Student: The target is the catalytic domain of a resolvase/invertase-type recombinase from Gammaproteobacteria. Its site combines helices, a short strand and nearby loops. The binder is a nanobody, numbered sequentially rather than by an antibody scheme.

Target: MKYGYARETGDHDLALQLSELEADGCQSVITENQKGFRELNGLMTRLDKGDSLVVWRIDKLADSLTELNGRVEELQKVGVNLCSVLEKFDSSKDSGITKAIISQLAELEK

Starting binder: QVQLQESGGGLVQAGGSLRLSCAASGTISSPLFMGWYRQAPGKERELVAGIIINGIALYADSVKSRFTISRDNAKNTVYLQMNSLKPEDTAVYYCAALRWSSPFNTYWGQGTQVTVSS

Structure prediction before any mutation:
């Protein structure tokens, strides 16, 4: 199943996120309106192997590259594909290149 | 205003080589990631190679050993050397740059056509 995740980050782009996630074919879109990742954490418990998690822009999943890498690793462990509309990342199609890119970017924060 | 401009595309016979360039102009400081994507007719755009600001290069399995990505940070330019080209490499090739800062942005070039004839 294809799940969208949209997060208000102060950029005033939530409506754009929802529109782009619908256009990408997301069957359900979960919205984060509060500080933190309460809605994302709840969604993560409902994801099954073979599902896709789609974000409009990759930074909606995390506030740092280290945190983003941690979430990507969690998704990989449960067998969920990660997709981003703007970056055109798609972990189901790229033989691990998306995961490797994010891992290397997180190393720059250390 | 940030612009990415690709160049170096063209028509080449199978087994041949091409070198693509992508130059960033405007006020973009050295992006943490630059990459090459391609889109063949009727297909979705796909990432084929990426390079991190520290020079680490990453490749999709379909282009490993045939393509080499490199980066000149002084010129804000990324290159894709494509060797041993095959007809299935025919696509529009797009350059992208990722800025992880405020503001967060992903920048795209307009694309350059690569056509590999059999």
């Amino acid at each position: 199943m294809k799940y969208g995740y949209a997060r208000e980050t102060g950029d005033h782009d939530l409506a754009l996120q929802l529109s782009e996630l619908e256009a990408d074919g997301c069957q359900s879109v979960i919205t984060e309106n509060q500080k933190g990742f309460r809605e994302l954490n709840g969604l993560m418990t409902r994801l099954d192997k073979g599902d896709s998690l789609v974000v409009w822009r990759i930074d909606k999943l995390a506030d740092s590259l280290t945190e983003l890498n941690g979430r990507v690793e969690e998704l990989q462990k449960v067998g969920v594909n990660l997709c981003s509309v703007l970056e055109k990342f798609d972990s189901s199609k790229d033989s691990g290149i998306t995961k490797a890119i994010i891992s290397q970017l997180a190393e720059l924060e250390k | 205003q940030v612009q990415l401009q690709e160049s170096g595309g063209g028509l080449v016979q199978a087994g041949g080589s091409l070198r693509l360039s992508c130059a960033a102009s405007g006020t973009i400081s050295s992006p943490l990631f630059m990459g090459w994507y391609r889109q063949a007719p009727g297909k979705e755009r796909e990432l084929v190679a990426g390079i991190i600001i520290n020079g680490i290069a990453l490749y999709a399995d379909s282009v490993k050993s045939r393509f080499t990505i490199s980066r000149d940070n002084a010129k804000n330019t990324v290159y894709l050397q494509m060797n041993s080209l095959k007809p299935e490499d025919t696509a529009v090739y797009y350059c992208a740059a990722l800025r992880w800062s405020s503001p967060f942005n992903t920048y795209w070039g307009q694309g350059t056509q690569v056509t590999v004839s059999s």

How should I read the outcomes?

Tutor: Every structure and effect is a computed prediction, unconfirmed by experiment. Each mutant is compared with the parent sequence, the best binder up to that point.

Student: In CDR3, Leu98 grazes target Glu87 and Leu105, while Phe104 rests against target Arg57, Ile58 and Asp59. What does Leu98→Asn + Phe104→Tyr do?

Tutor: Predicted affinity is far lower. Asn98 makes no lasting contact, Tyr104 loses target Ile58, and the framework loses some packing. Added polarity may be unwelcome, but the two effects cannot be separated.

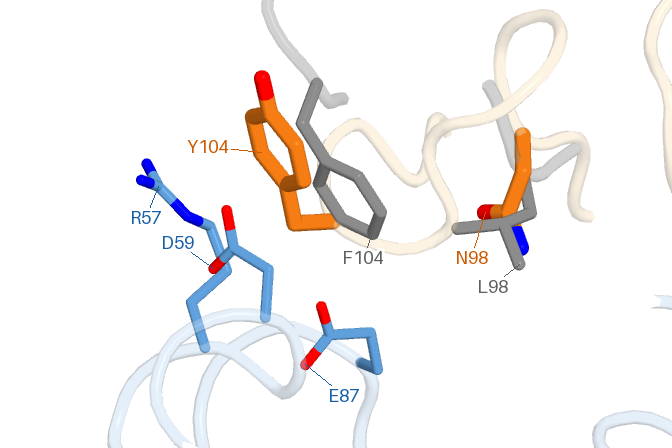
Leu98→Asn + Phe104→Tyr near target Arg57, Asp59 and Glu87, with the parent overlaid on the new pose, old side chains gray, new ones orange and target residues blue. Throughout, dashed lines are the polar contacts of just the one model drawn; some don't hold up in repeat predictions, and the text doesn't count them.

Student: Leu32 in CDR1 lightly brushes target Leu65, Leu105 and Leu108. What about Leu32→Phe?

Tutor: It ranks far lower. Phe32 settles against target Leu65, but binder Thr106 loses its packing with target Glu87. The rigid ring may disturb the neighboring fit.

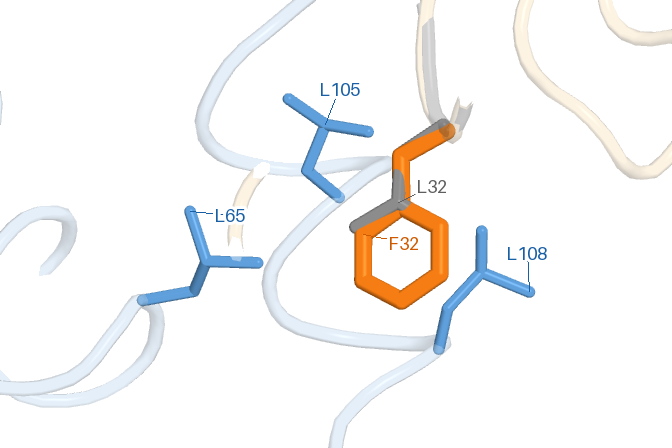
Leu32→Phe beside target Leu65, Leu105 and Leu108.

Student: And Leu32→Trp, beside those same leucines?

Tutor: Predicted affinity is lower. Trp32 only skims target Leu105. Aromatic rings seem poorly suited here, though size alone cannot explain it, since the larger ring costs less.

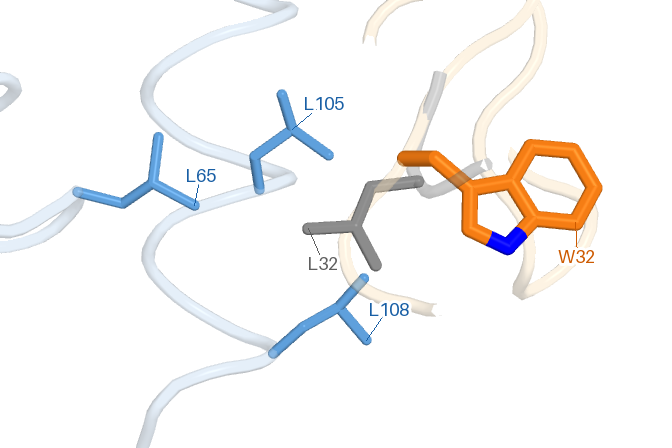
Leu32→Trp beside target Leu65, Leu105 and Leu108.

Student: Tyr59 in CDR2 just reaches target Ile97. How does Tyr59→Phe fare?

Tutor: It ranks about the same and is not kept. The glancing contact persists, and binder Ile53 now meets target Leu108. The hydroxyl appears to contribute little.

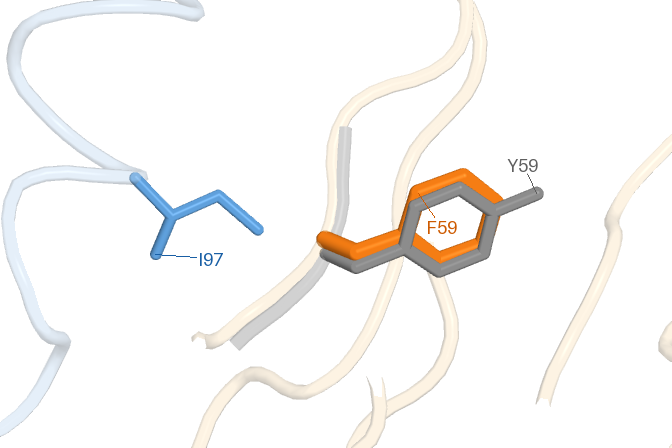
Tyr59→Phe near target Ile97.

Student: Binder Phe33 lies against target Ile101, and binder Asn54 against target Leu108. What follows from Phe33→Met + Asn54→Ser?

Tutor: Predicted affinity is much lower. The mutant cannot be placed reliably on the target, so contacts cannot explain the drop or assign it to either substitution.

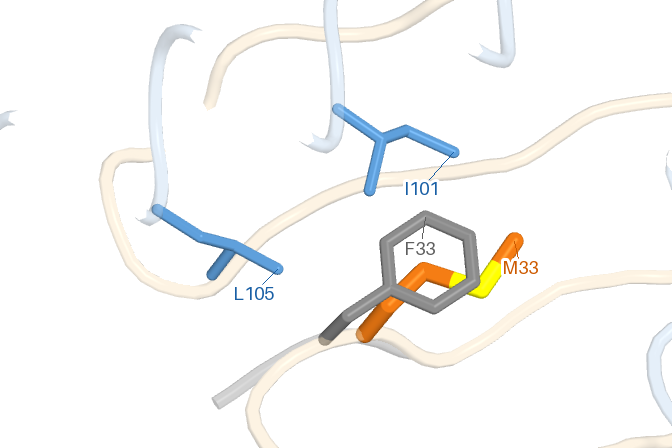
Phe33→Met near target Ile101 and Leu105.

Student: Leu32→Lys + Leu98→Ser replaces two residues that both graze target Leu105. What happens?

Tutor: This mutant ranks far lower. Lys32 still grazes that leucine, Ser98 has no stable partner, and the binder shifts, breaking the hydrogen bond from its Tyr37 to the backbone of target Glu87. A charge and a small polar group may suit this greasy patch poorly.

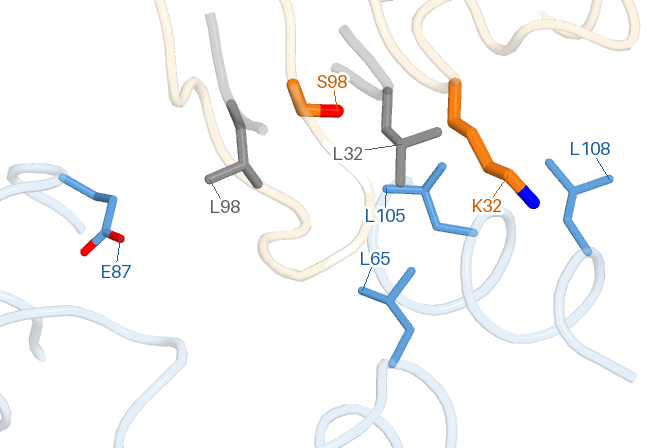
Leu32→Lys + Leu98→Ser with target Leu65, Glu87, Leu105 and Leu108.

Student: Trp100 in CDR3 spans target Ile58, Asp59, Ser64, Leu65 and Leu68, and binder Phe33 meets target Ile101. What about Phe33→Leu + Trp100→Lys?

Tutor: It ranks lower. Leu33 keeps target Ile101, but Lys100 holds on to nothing, and binder Thr106 and Trp108 lose hydrogen bonds to the target. Lysine may be a poor match for the nonpolar surface, although Leu33 could share the blame.

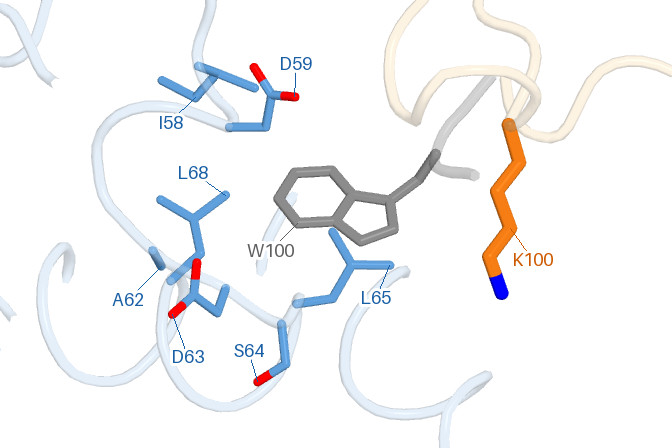
Trp100→Lys with target Ile58, Asp59, Ser64, Leu65 and Leu68.

Student: Back at binder Leu32, with its faint contacts to the target leucines, what does Leu32→Gln do?

Tutor: Predicted affinity is higher, and this mutant becomes the parent sequence. Both Gln32 and binder Ile53 now rest on target Leu108. A flexible, neutral side chain may fit along the patch while leaving its amide exposed to water.

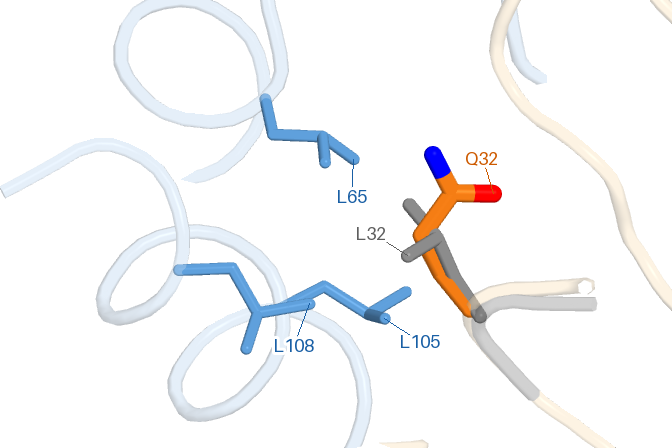
Leu32→Gln beside target Leu65, Leu105 and Leu108.

Student: Leu58 in CDR2 sits on target Ile97, Ala100 and Ile101, along a helix. How about Leu58→Tyr?

Tutor: It ranks lower. Tyr58 keeps those partners, but binder Leu47 loses target Phe89 and Ile97, and binder Gln32 loses target Leu108. The larger ring probably holds other parts of the binder away.

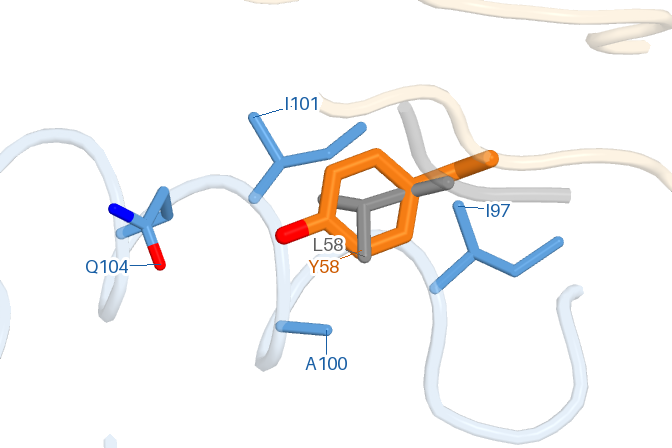
Leu58→Tyr with target Ile97, Ala100, Ile101 and Gln104.

Student: Binder Leu98 now leans on target Glu87, and binder Trp100 on target Asp59, Ser64, Leu65 and Leu68. What comes of Leu98→Asn + Trp100→Met?

Tutor: Predicted affinity is far lower. Neither new residue keeps a partner, the binder moves, and its Tyr37 loses the hydrogen bond to target Glu87. Polar residues at binder position 98 keep accompanying large losses, which suggests a nonpolar preference, though none is tested alone.

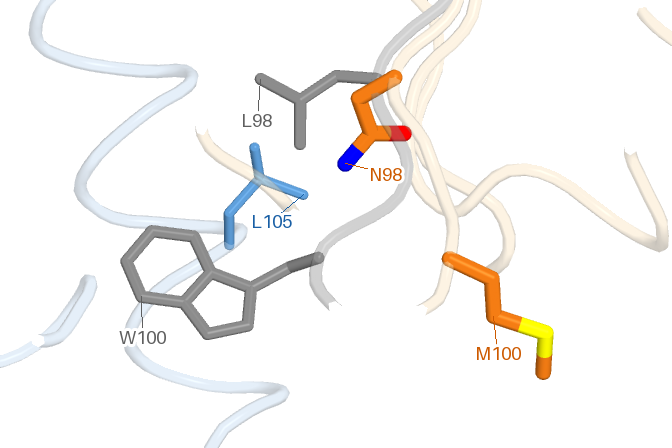
Leu98→Asn + Trp100→Met near target Leu105, with the parent overlaid on the new pose.

Student: And Leu98→Phe, at that same contact with target Glu87?

Tutor: The ranking is essentially unchanged, so Leu98 stays. Phe98 adds target Phe89 and Leu105, and binder Trp100 gains target Ala62 and Asp63. There seems to be room for a ring, but extra contacts need not raise predicted affinity.

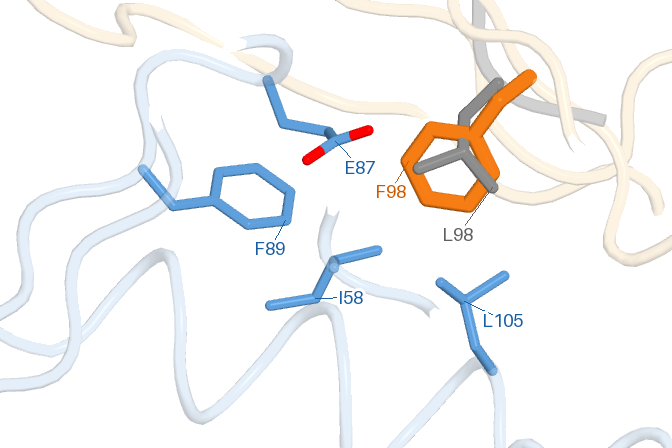
Leu98→Phe with target Ile58, Glu87, Phe89 and Leu105.

Student: Ile52 in CDR2 nestles against target Gln104, Leu105 and Leu108. What does Ile52→Lys do?

Tutor: It ranks much lower, with no trustworthy arrangement of the complex. A plausible cause is the cost of burying a charge against leucines.

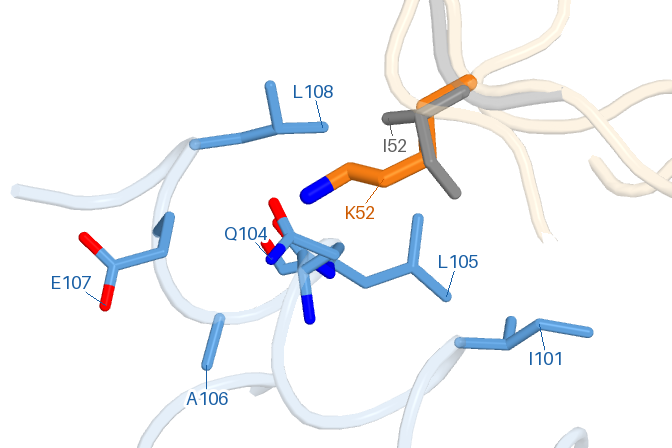
Ile52→Lys overlaid on the parent's pose, near target Ile101, Gln104, Leu105 and Leu108.

Student: Met34 in CDR1 has no regular target partner, while binder Leu58 covers target Ile97, Ala100 and Ile101. What about Met34→Thr + Leu58→Asn?

Tutor: Predicted affinity is about level, and the parent sequence stands. Thr34 stays out of contact, while Asn58 keeps target Ile97 and hydrogen-bonds to target Gln104. Elsewhere, packing with target Leu108 gives way to other contacts, so gains and losses may cancel.

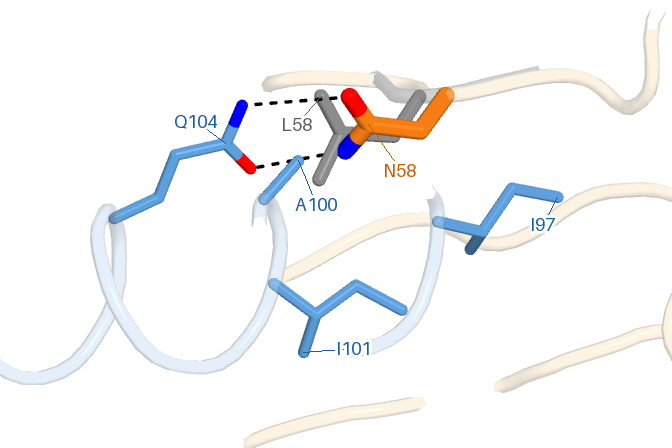
Leu58→Asn with target Ile97, Ala100, Ile101 and Gln104.

Student: Binder Asn54 touches target Leu108, and binder Tyr59 skims target Ile97. How does Asn54→Val + Tyr59→Gln fare?

Tutor: It ranks far lower, and its placement is too uncertain to read contacts from. Asparagine can adopt turn conformations that valine disfavors, so CDR2 may be distorted, but losing the ring at position 59 could also matter.

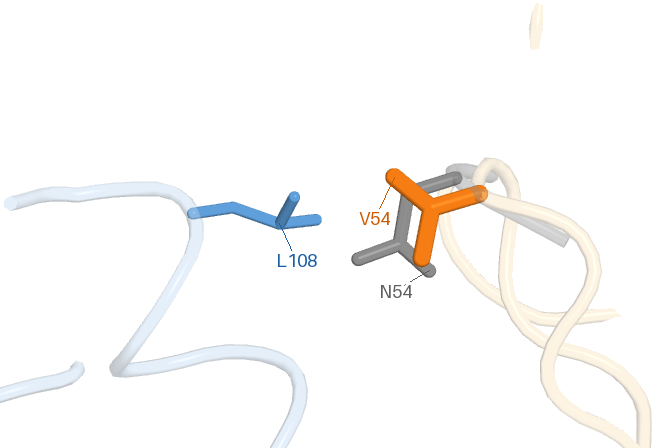
Asn54→Val near target Leu108.

Student: Binder Ile52 contacts target Gln104, Leu105 and Leu108, and binder Trp100 covers the patch around target Leu65. What about Ile52→Val + Trp100→Leu?

Tutor: Predicted affinity is higher, and both substitutions enter the parent sequence. Val52, Leu100 and binder Gln32 converge on target Leu105. Binder Asn54 gains a hydrogen bond to target Gln104, and binder Asp61 a backbone hydrogen bond with target Ser95, while some packing against target Gln104 and Leu108 is lost. Smaller nonpolar side chains may let the loops settle around the helix, though neither substitution can take the credit alone.

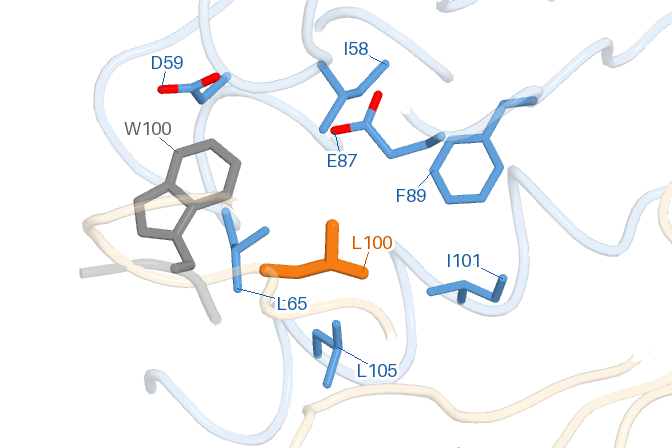
Trp100→Leu with target Ile58, Asp59, Leu65 and Leu105.

Student: Binder Asn54 now engages target Gln104 and Leu108, and binder Phe104 still lies on target Arg57, Ile58 and Asp59. What does Asn54→Pro + Phe104→Leu do?

Tutor: The mutant ranks far lower and has no dependable modelled position. Proline removes the hydrogen-bonding amide and constrains the backbone, while leucine gives up the flat ring. Either could be responsible.

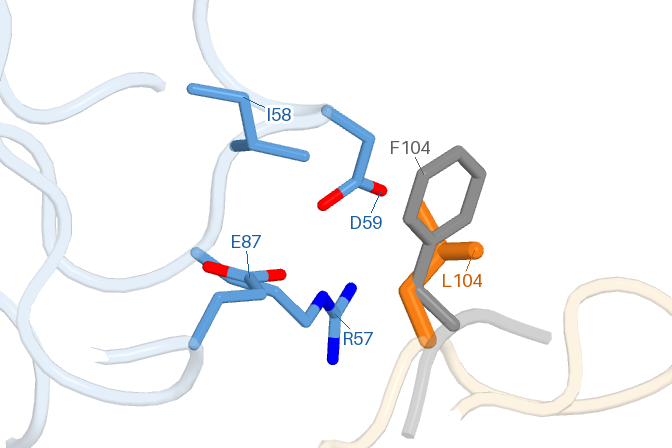
Phe104→Leu overlaid on the parent's pose, near target Arg57, Ile58, Asp59 and Glu87.

Student: Which design ranks highest overall?

Tutor: The one carrying Leu32→Gln + Ile52→Val + Trp100→Leu. It ranks higher than the start, and its interface is predicted with confidence.

Final binder: QVQLQESGGGLVQAGGSLRLSCAASGTISSPQFMGWYRQAPGKERELVAGIVINGIALYADSVKSRFTISRDNAKNTVYLQMNSLKPEDTAVYYCAALRLSSPFNTYWGQGTQVTVSS

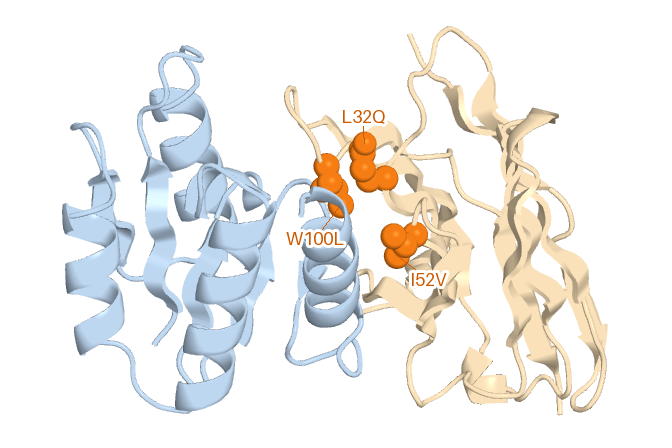
The final complex, with the target pale blue, the binder pale orange and the side chains of binder Gln32, Val52 and Leu100 as orange spheres.

Student: So what does this target want from a binder?

Tutor: The predictions favor compact, mostly nonpolar cover along its helix from Ile97 to Leu108. Binder Val52, Leu100 and the neutral Gln32 gather around target Leu105, binder Phe33 and Leu58 cover target Ile101, and binder Asn54 offers an amide to target Gln104. Position 58 also tolerates asparagine, at least alongside Thr34.

Around the target's strand, they favor nonpolar Leu47 and Leu98 on the binder against target Phe89, with phenylalanine acceptable at 98. Binder Tyr37 hydrogen-bonds to the backbone of target Glu87 and binder Glu44 forms a salt bridge with target Lys93, though the framework itself is never varied. Binder Phe104 covers target Arg57 through Asp59.

The predictions argue against aromatic rings at binder position 32, tyrosine at 58 and lysine at 52. More tentatively, because the evidence comes from paired substitutions, they disfavor polar residues at 98, lysine at 32 or 100, and replacing binder Phe33, Asn54 or Phe104.